# Substitutions at the interface between a nanobody and a DUF2442 protein

The target was a bacterial DUF2442 domain-containing protein. Its binding site comprised a short helix, an exposed strand and adjoining loops, where acidic side chains lay beside aromatic ones. The binder was a 119-residue nanobody (VHH).

Target sequence: MDFIPHVVEAEYIKNYTIRLRFSDGSIKIVSLESYVERGGVFSSLKDKEFFKNFFIDLNTLCWPNGADIAPERLYEIGKKVSNEMLEVAYEKS

Starting nanobody sequence: QLQLVESGGGLVQPGGSLRLSCEASGFTVSDHSMYWYRQAPGKQRELVAYIYISGSTTYADSVKGRFTISRDNAKNTVYLQMNSLRPEDTAIYYCVTIGTRNSVKRRYWGKGTPVTVSS

Structure prediction before any mutation:
């Protein structure tokens, strides 16, 4: 059975960077500057206020004008966040 | 708990005007970007107008100069003033926002209010 990860959570970090949680439990940080430079529906993403208005639909990252990015692509370009760094952050509480 | 209730739709002649209202509950409209979408019979839903938290507004090319989105924070309400209406504006109009529930950002839709522009 092929596993197809999908996006379950998304949190804006800064600039064109979003932190994603996938259905396999992994947490990845994606930089979407290359998408911002595309034309068509992605051109609106140059406006950071519009960029921040992303939401999750169809198991992936979407924007109000119909722009979306395939969850497999987000998984591919995402940079893993280590569990050790997450555990250290919680221990400093 | 997030609720959006549209009203003000109806039958209007070409060239006429109509004002749609969207009353929000469960959140403060000035803390969210607010959107109007429409869906004509047999068509996909399309984004018509939106107002950012900052108060800045944006419109689809098909409605620029004819439609105005606004909000009244005291009434927790968003409006769509539609002037110079055309038959192609016939659609169900939906008020929409993006909210977070259980750490998930998703769109929240009102029930819709139908608008028919016909002679």
């Amino acid at each position: 059975m092929d596993f197809i990860p999908h996006v379950v959570e998304a949190e804006y970090i800064k600039n064109y960077t979003i932190r994603l949680r996938f259905s396999d439990g992994s947490i990845k940080i994606v930089s979407l500057e290359s998408y911002v430079e595309r034309g068509g529906v992605f051109s609106s993403l140059k406006d950071k206020e519009f960029f921040k208005n992303f939401f999750i639909d169809l198991n992936t990252l979407c924007w109000p004008n119909g722009a979306d990015i395939a969850p497999e692509r987000l998984y591919e370009i995402g940079k893993k966040v280590s569990n050790e760094m997450l555990e250290v952050a919680y221990e400093k509480s | 708990q997030l609720q959006l209730v549209e009203s003000g739709g109806g039958l209007v002649q070409p060239g006429g005007s109509l004002r749609l209202s969207c009353e929000a509950s469960g959140f403060t409209v000035s803390d969210h970007s607010m959107y109007w979408y429409r869906q004509a019979p047999g068509k996909q839903r399309e984004l018509v107008a939106y107002i950012y938290i900052s108060g800045s507004t944006t419109y689809a090319d098909s409605v620029k100069g004819r439609f105005t989105i606004s909000r009244d924070n005291a009434k927790n309400t968003v409006y769509l003033q539609m002037n110079s209406l055309r038959p192609e504006d016939t659609a169900i109009y939906y008020c929409v926002t993006i909210g977070t529930r259980n750490s998930v950002k998703r769109r929240y839709w009102g029930k819709g209010t139908p608008v028919t522009v016909s002679s």

All structures and outcomes were computational predictions, untested by experiment. Residues are numbered sequentially along each chain, without an antibody numbering scheme.

In the starting model, CDR1 residues S33 and Y35 hydrogen-bonded to target N53, while framework residues Y37 and L47 met the target loop around P64. CDR2 faced target D47, E49 and F50, and CDR3 ran along target F54 to D57. Each trial modified the current lead, initially the starting design, and was compared with it.

## The CDR3 periphery and the target helix

Trial 1 introduced S103Q in CDR3, and predicted affinity was on par with the current lead. Serine and glutamine both only grazed target E9, so the longer polar side chain added no evident interaction. Serine was retained.

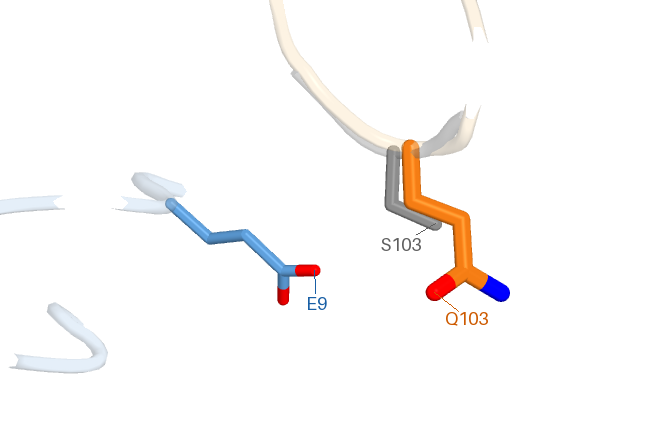
S103Q beside target E9, with the old side chain in gray, the new one in orange and target residues in blue. Each close-up shows one of several predicted models, with close polar atoms joined by dashes; the text goes by what most predictions agree on, which may be fewer bonds.

Trial 2, Y52L in CDR2, was classified as affinity-enhancing in the prediction. Tyrosine had hydrogen-bonded to target D47 and rested against E49 and F50, whereas leucine kept only the packing with E49. A smaller aliphatic side chain may have fitted more easily against the helix, although the contacts alone did not explain the gain. This variant became the current lead.

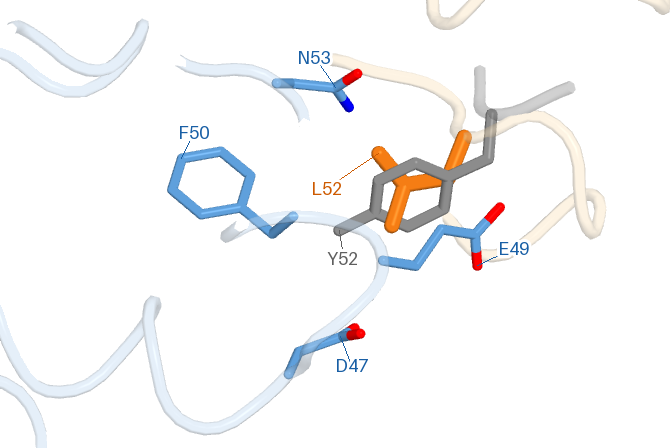
Y52L with target D47, E49, F50 and N53.

Benchmarked against the current lead, S33A/L52F (trial 3) ranked lower for predicted binding. Alanine, lacking a hydroxyl, lost the hydrogen bond to target N53, while phenylalanine reached target F50 as well as E49. The missing bond was a plausible cause, but the two effects could not be separated, and neither substitution was kept.

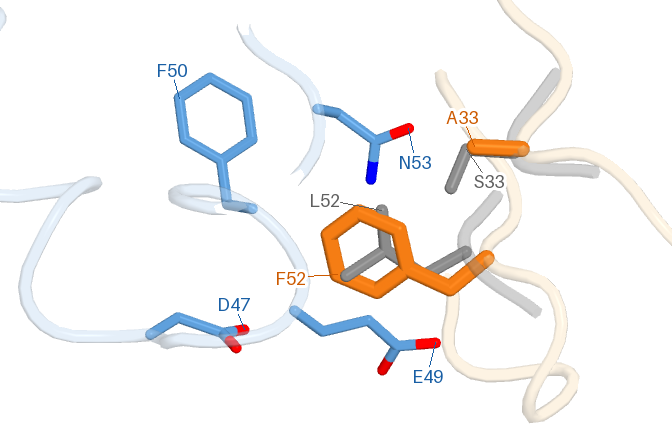
S33A/L52F with target D47, E49, F50 and N53.

## CDR3 along the target strand

With K105I (trial 4), the modelled grip on the target neither tightened nor loosened. Isoleucine gave up lysine's hydrogen bonds to the backbone of target K52 and F54, but preserved the packing against F54 and F55 and the main-chain hydrogen bond with I56. The lysine amino group therefore appeared dispensable. The lead was unchanged.

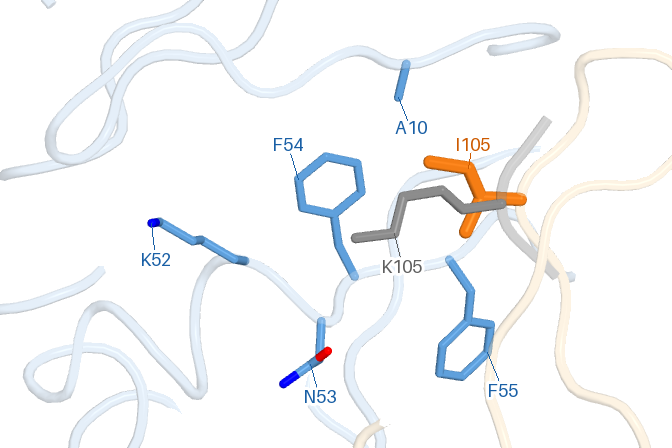
K105I with target A10 and K52 to F55.

Judged against the current lead, the predicted hold of R107W (trial 5) was far looser. Arginine had lain against target F55 and formed a salt bridge with D57, and the variant could not be placed reliably on the target. Tryptophan is bulky, rigid and uncharged, so loss of the ion pair, poor fit or both may have been responsible. Arginine stayed.

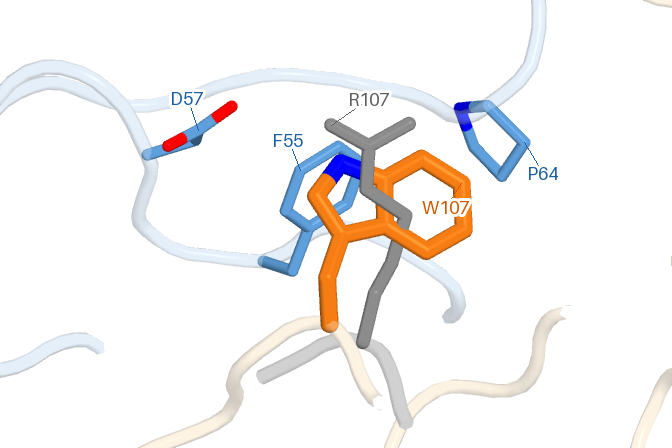
R107W with target F55, D57 and P64.

Trial 6 combined K105R/R106L, and affinity in silico matched that of the current lead. Arginine at 105 reproduced lysine's contacts, as might be expected of another long cation. Leucine at 106 brushed target F55, as arginine had, and also I56, while binder L47 lost its packing against target P64. The pair was not carried forward.

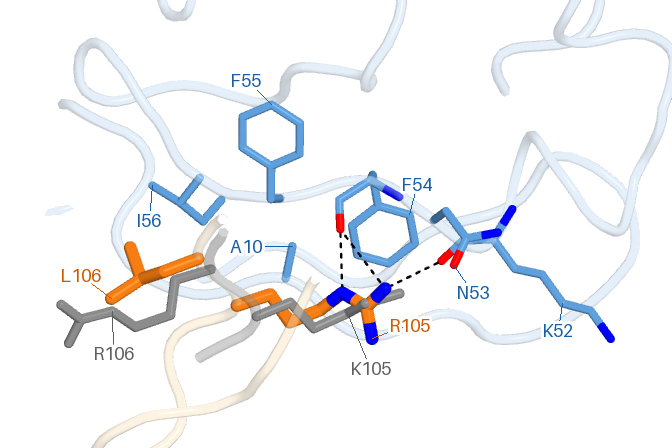
K105R/R106L with target A10 and K52 to I56.

## CDR2 and CDR3 around target E49 and N53

Trial 7, L52K/I98Y, was predicted to be strongly affinity-reducing. In the lead, binder L52 had packed against target E49, and binder I98 against target N53 and F55. The variant had no dependable binding orientation and was set aside. Any attraction between lysine and the nearby acidic residues was apparently insufficient, and tyrosine may have crowded its site, but neither substitution was tested alone.

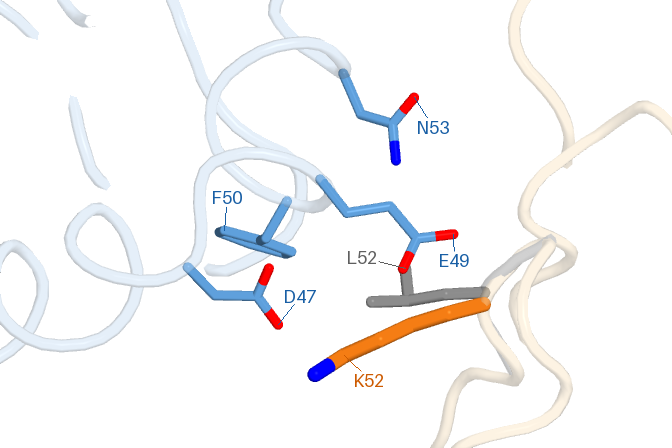
L52K, overlaid on the earlier design's pose, with target D47, E49, F50 and N53.

In trial 8, I53V/S103G ranked above the current lead for predicted binding. The contacts did not account for this: binder residue 53 still bonded to target E49 through its backbone, and residue 103 still only skimmed target E9. Valine trims bulk and glycine permits more backbone conformations, so either might have eased the fit. Both substitutions entered the lead.

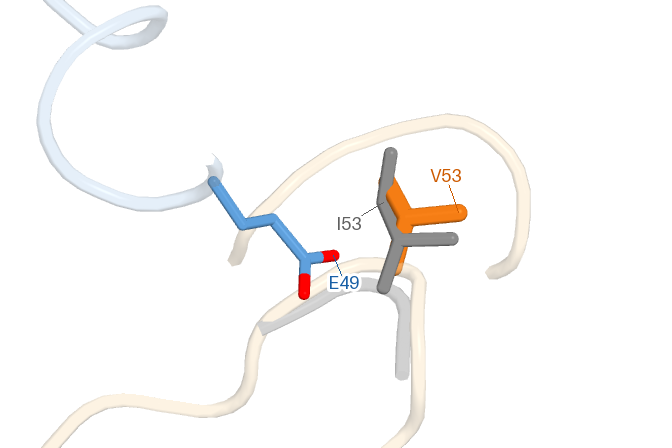
I53V beside target E49.

With S54Y/I98T (trial 9), the computed grip loosened greatly. Binder S54 had hydrogen-bonded to target E49 through both backbone and side chain, and binder I98 had covered target N53 and F55. No reliable complex emerged for the variant. Tyrosine probably could not reproduce serine's short-range bond, and threonine offered less nonpolar surface, though their shares in the loss were unresolved. Both were discarded.

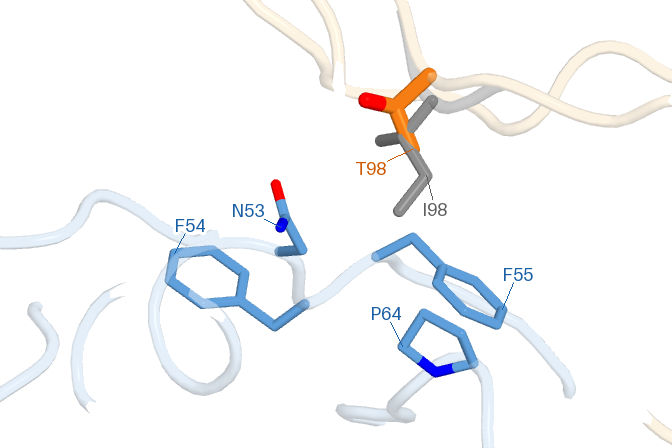
I98T, overlaid on the earlier design's pose, with target N53, F54, F55 and P64.

## The aromatic surfaces of the strand and helix

The predicted hold of K105P (trial 10) was firmer than that of the current lead. Proline lost the hydrogen bonds to the backbone of target K52 and F54, but extended the packing from F54 and F55 to A10 and I56. The main-chain bond with target I56 persisted, and another formed between binder G103 and target A10. The compact ring may have filled this nonpolar patch while holding CDR3 in a shape suited to backbone pairing. K105P was carried forward.

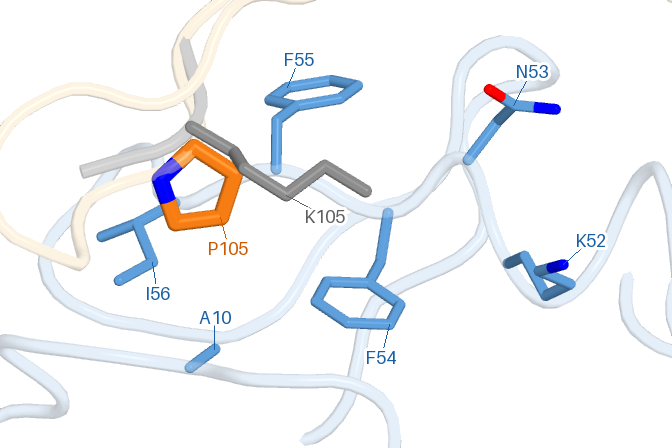
K105P with target A10 and K52 to I56.

Trial 11 introduced V53Y, and computed affinity declined relative to the current lead. Tyrosine kept the backbone hydrogen bond to target E49 and added packing against it, while binder L52 gained contact with target F50. These additions left the decline unexplained, showing that more contact need not mean a better prediction. Valine was retained.

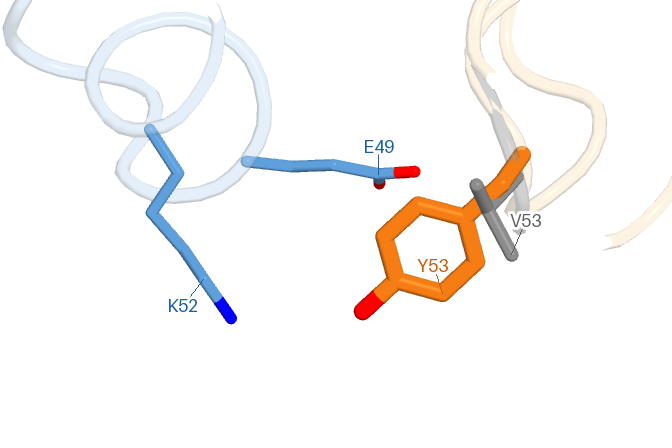
V53Y with target E49 and K52.

Trial 12, P105F, was classified computationally as strongly affinity-reducing. Proline had nestled among target A10, F54, F55 and I56, whereas the variant's position on the target was uncertain. Hydrophobicity alone was evidently insufficient, and the large ring may have disturbed the neighbouring backbone pairing. Proline remained.

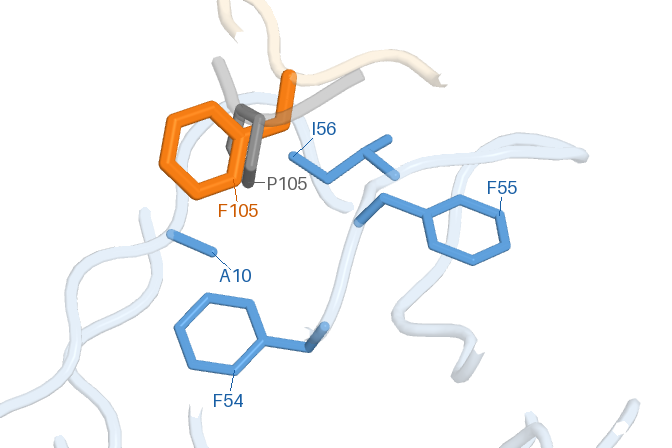
P105F, overlaid on the earlier design's pose, with target A10, F54, F55 and I56.

Compared with the current lead, Y50E (trial 13) ranked far lower for predicted binding. Binder Y50 had leaned on target F50, and the variant gave no trustworthy bound arrangement. Glutamate removed an aromatic partner and introduced negative charge near an already acidic surface, either of which could have been costly. It was not adopted.

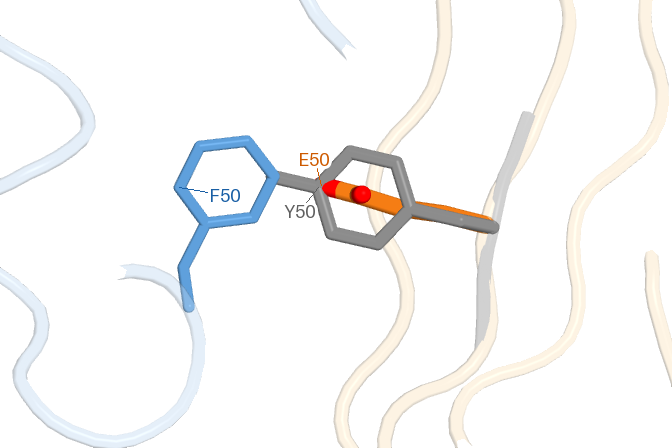
Y50E, overlaid on the earlier design's pose, with target F50.

## CDR1 at target N53

With S33Y/R106K (trial 14), the modelled grip loosened sharply. Binder S33 had hydrogen-bonded to target N53, whereas binder R106 had made only glancing contact with target F55. The variant's contacts could not be assigned with confidence. Bulk at 33 seemed a likelier cause than the conservative exchange at 106, although the trial did not isolate it. The lead stood.

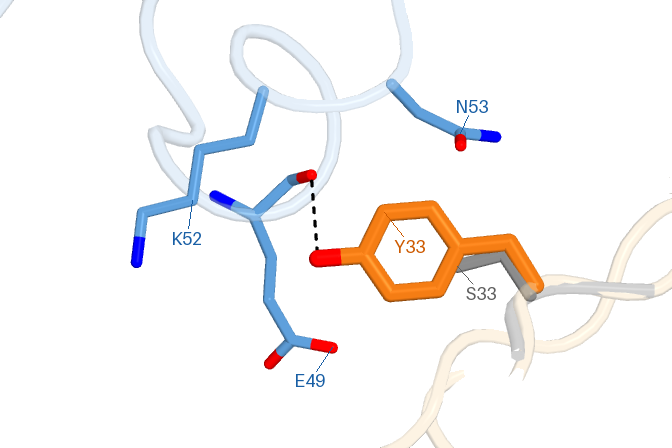
S33Y with target E49, K52 and N53.

Relative to the current lead, the predicted hold of S33Q (trial 15) was looser. Glutamine lay against target N53 without forming serine's hydrogen bond. Polarity was thus apparently not enough, and the short reach of the hydroxyl probably mattered. Serine was kept.

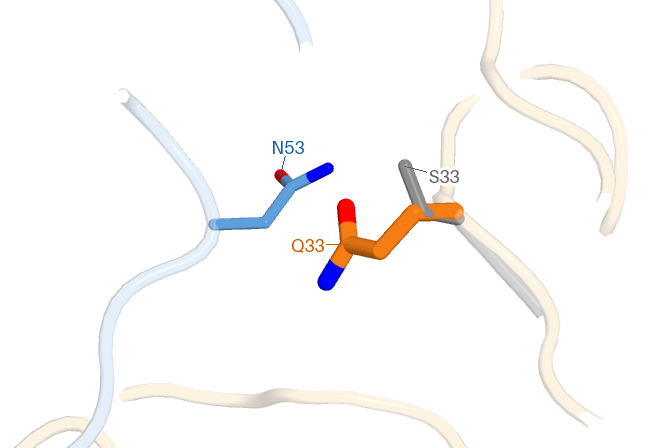
S33Q beside target N53.

## CDR3 beside target A10

Trial 16 introduced P105E, and affinity in silico fell far below that of the current lead. Proline's packing against target A10, F54, F55 and I56 gave way to a complex too uncertain to interpret. Because flexible lysine and arginine had been tolerated here, the size of the loss suggested a penalty for placing a carboxylate on a nonpolar patch near acidic target residues. The substitution was dropped.

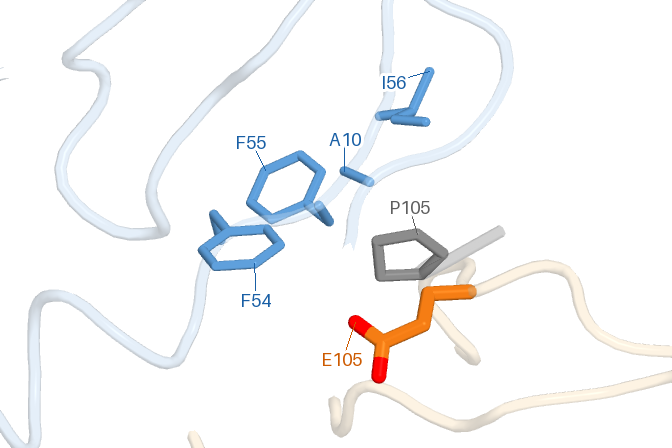
P105E, overlaid on the earlier design's pose, with target A10, F54, F55 and I56.

Trial 17, G103I, was predicted to be affinity-neutral. Isoleucine preserved the main-chain hydrogen bond with target A10 and added packing against E9 and E11 without net benefit. This suggested that the position contributed chiefly through its backbone and did not require glycine. The lead was unchanged.

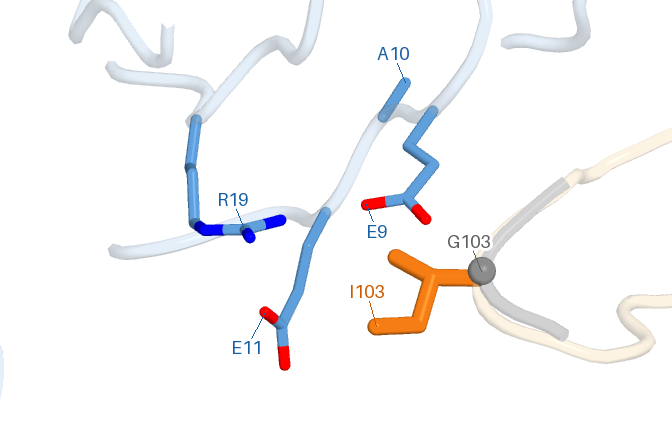
G103I with target E9, A10, E11 and R19.

## The interface as a whole

The highest-ranked design was that of trial 10, which carried Y52L/I53V/S103G/K105P. Its predicted binding was far better than that of the starting design, and its interface was modelled with confidence.

Final nanobody sequence: QLQLVESGGGLVQPGGSLRLSCEASGFTVSDHSMYWYRQAPGKQRELVAYILVSGSTTYADSVKGRFTISRDNAKNTVYLQMNSLRPEDTAIYYCVTIGTRNGVPRRYWGKGTPVTVSS

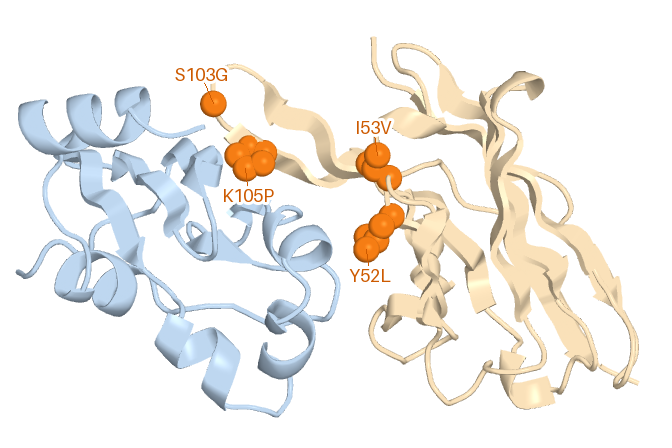
The final complex, with the target in pale blue, the binder in pale orange and side chains that differ from the start as orange spheres.

Along the target strand, the predictions favoured a CDR3 that paired its backbone with target A10 and I56. Proline was preferred at binder position 105, supported by aliphatic I98 against target N53 and F55 and by cationic R107 opposite target D57. At the helix, they favoured aromatic Y50 against target F50, with modest side chains at binder positions 52 to 54 (leucine, valine and a hydrogen-bonding serine) facing target E49. A small hydroxyl at binder position 33 suited target N53. The evidence for positions 54 and 98 came only from paired substitutions, and binder Y35, Y37 and L47, which covered target P64, were never varied.

Binder position 103 tolerated varied side chains without gaining from them. The predictions argued against glutamate at 50 or 105, aromatic bulk at 53, 105 or 107, and longer side chains at 33. Overall, they favoured compact fit and backbone pairing over simply adding contacts.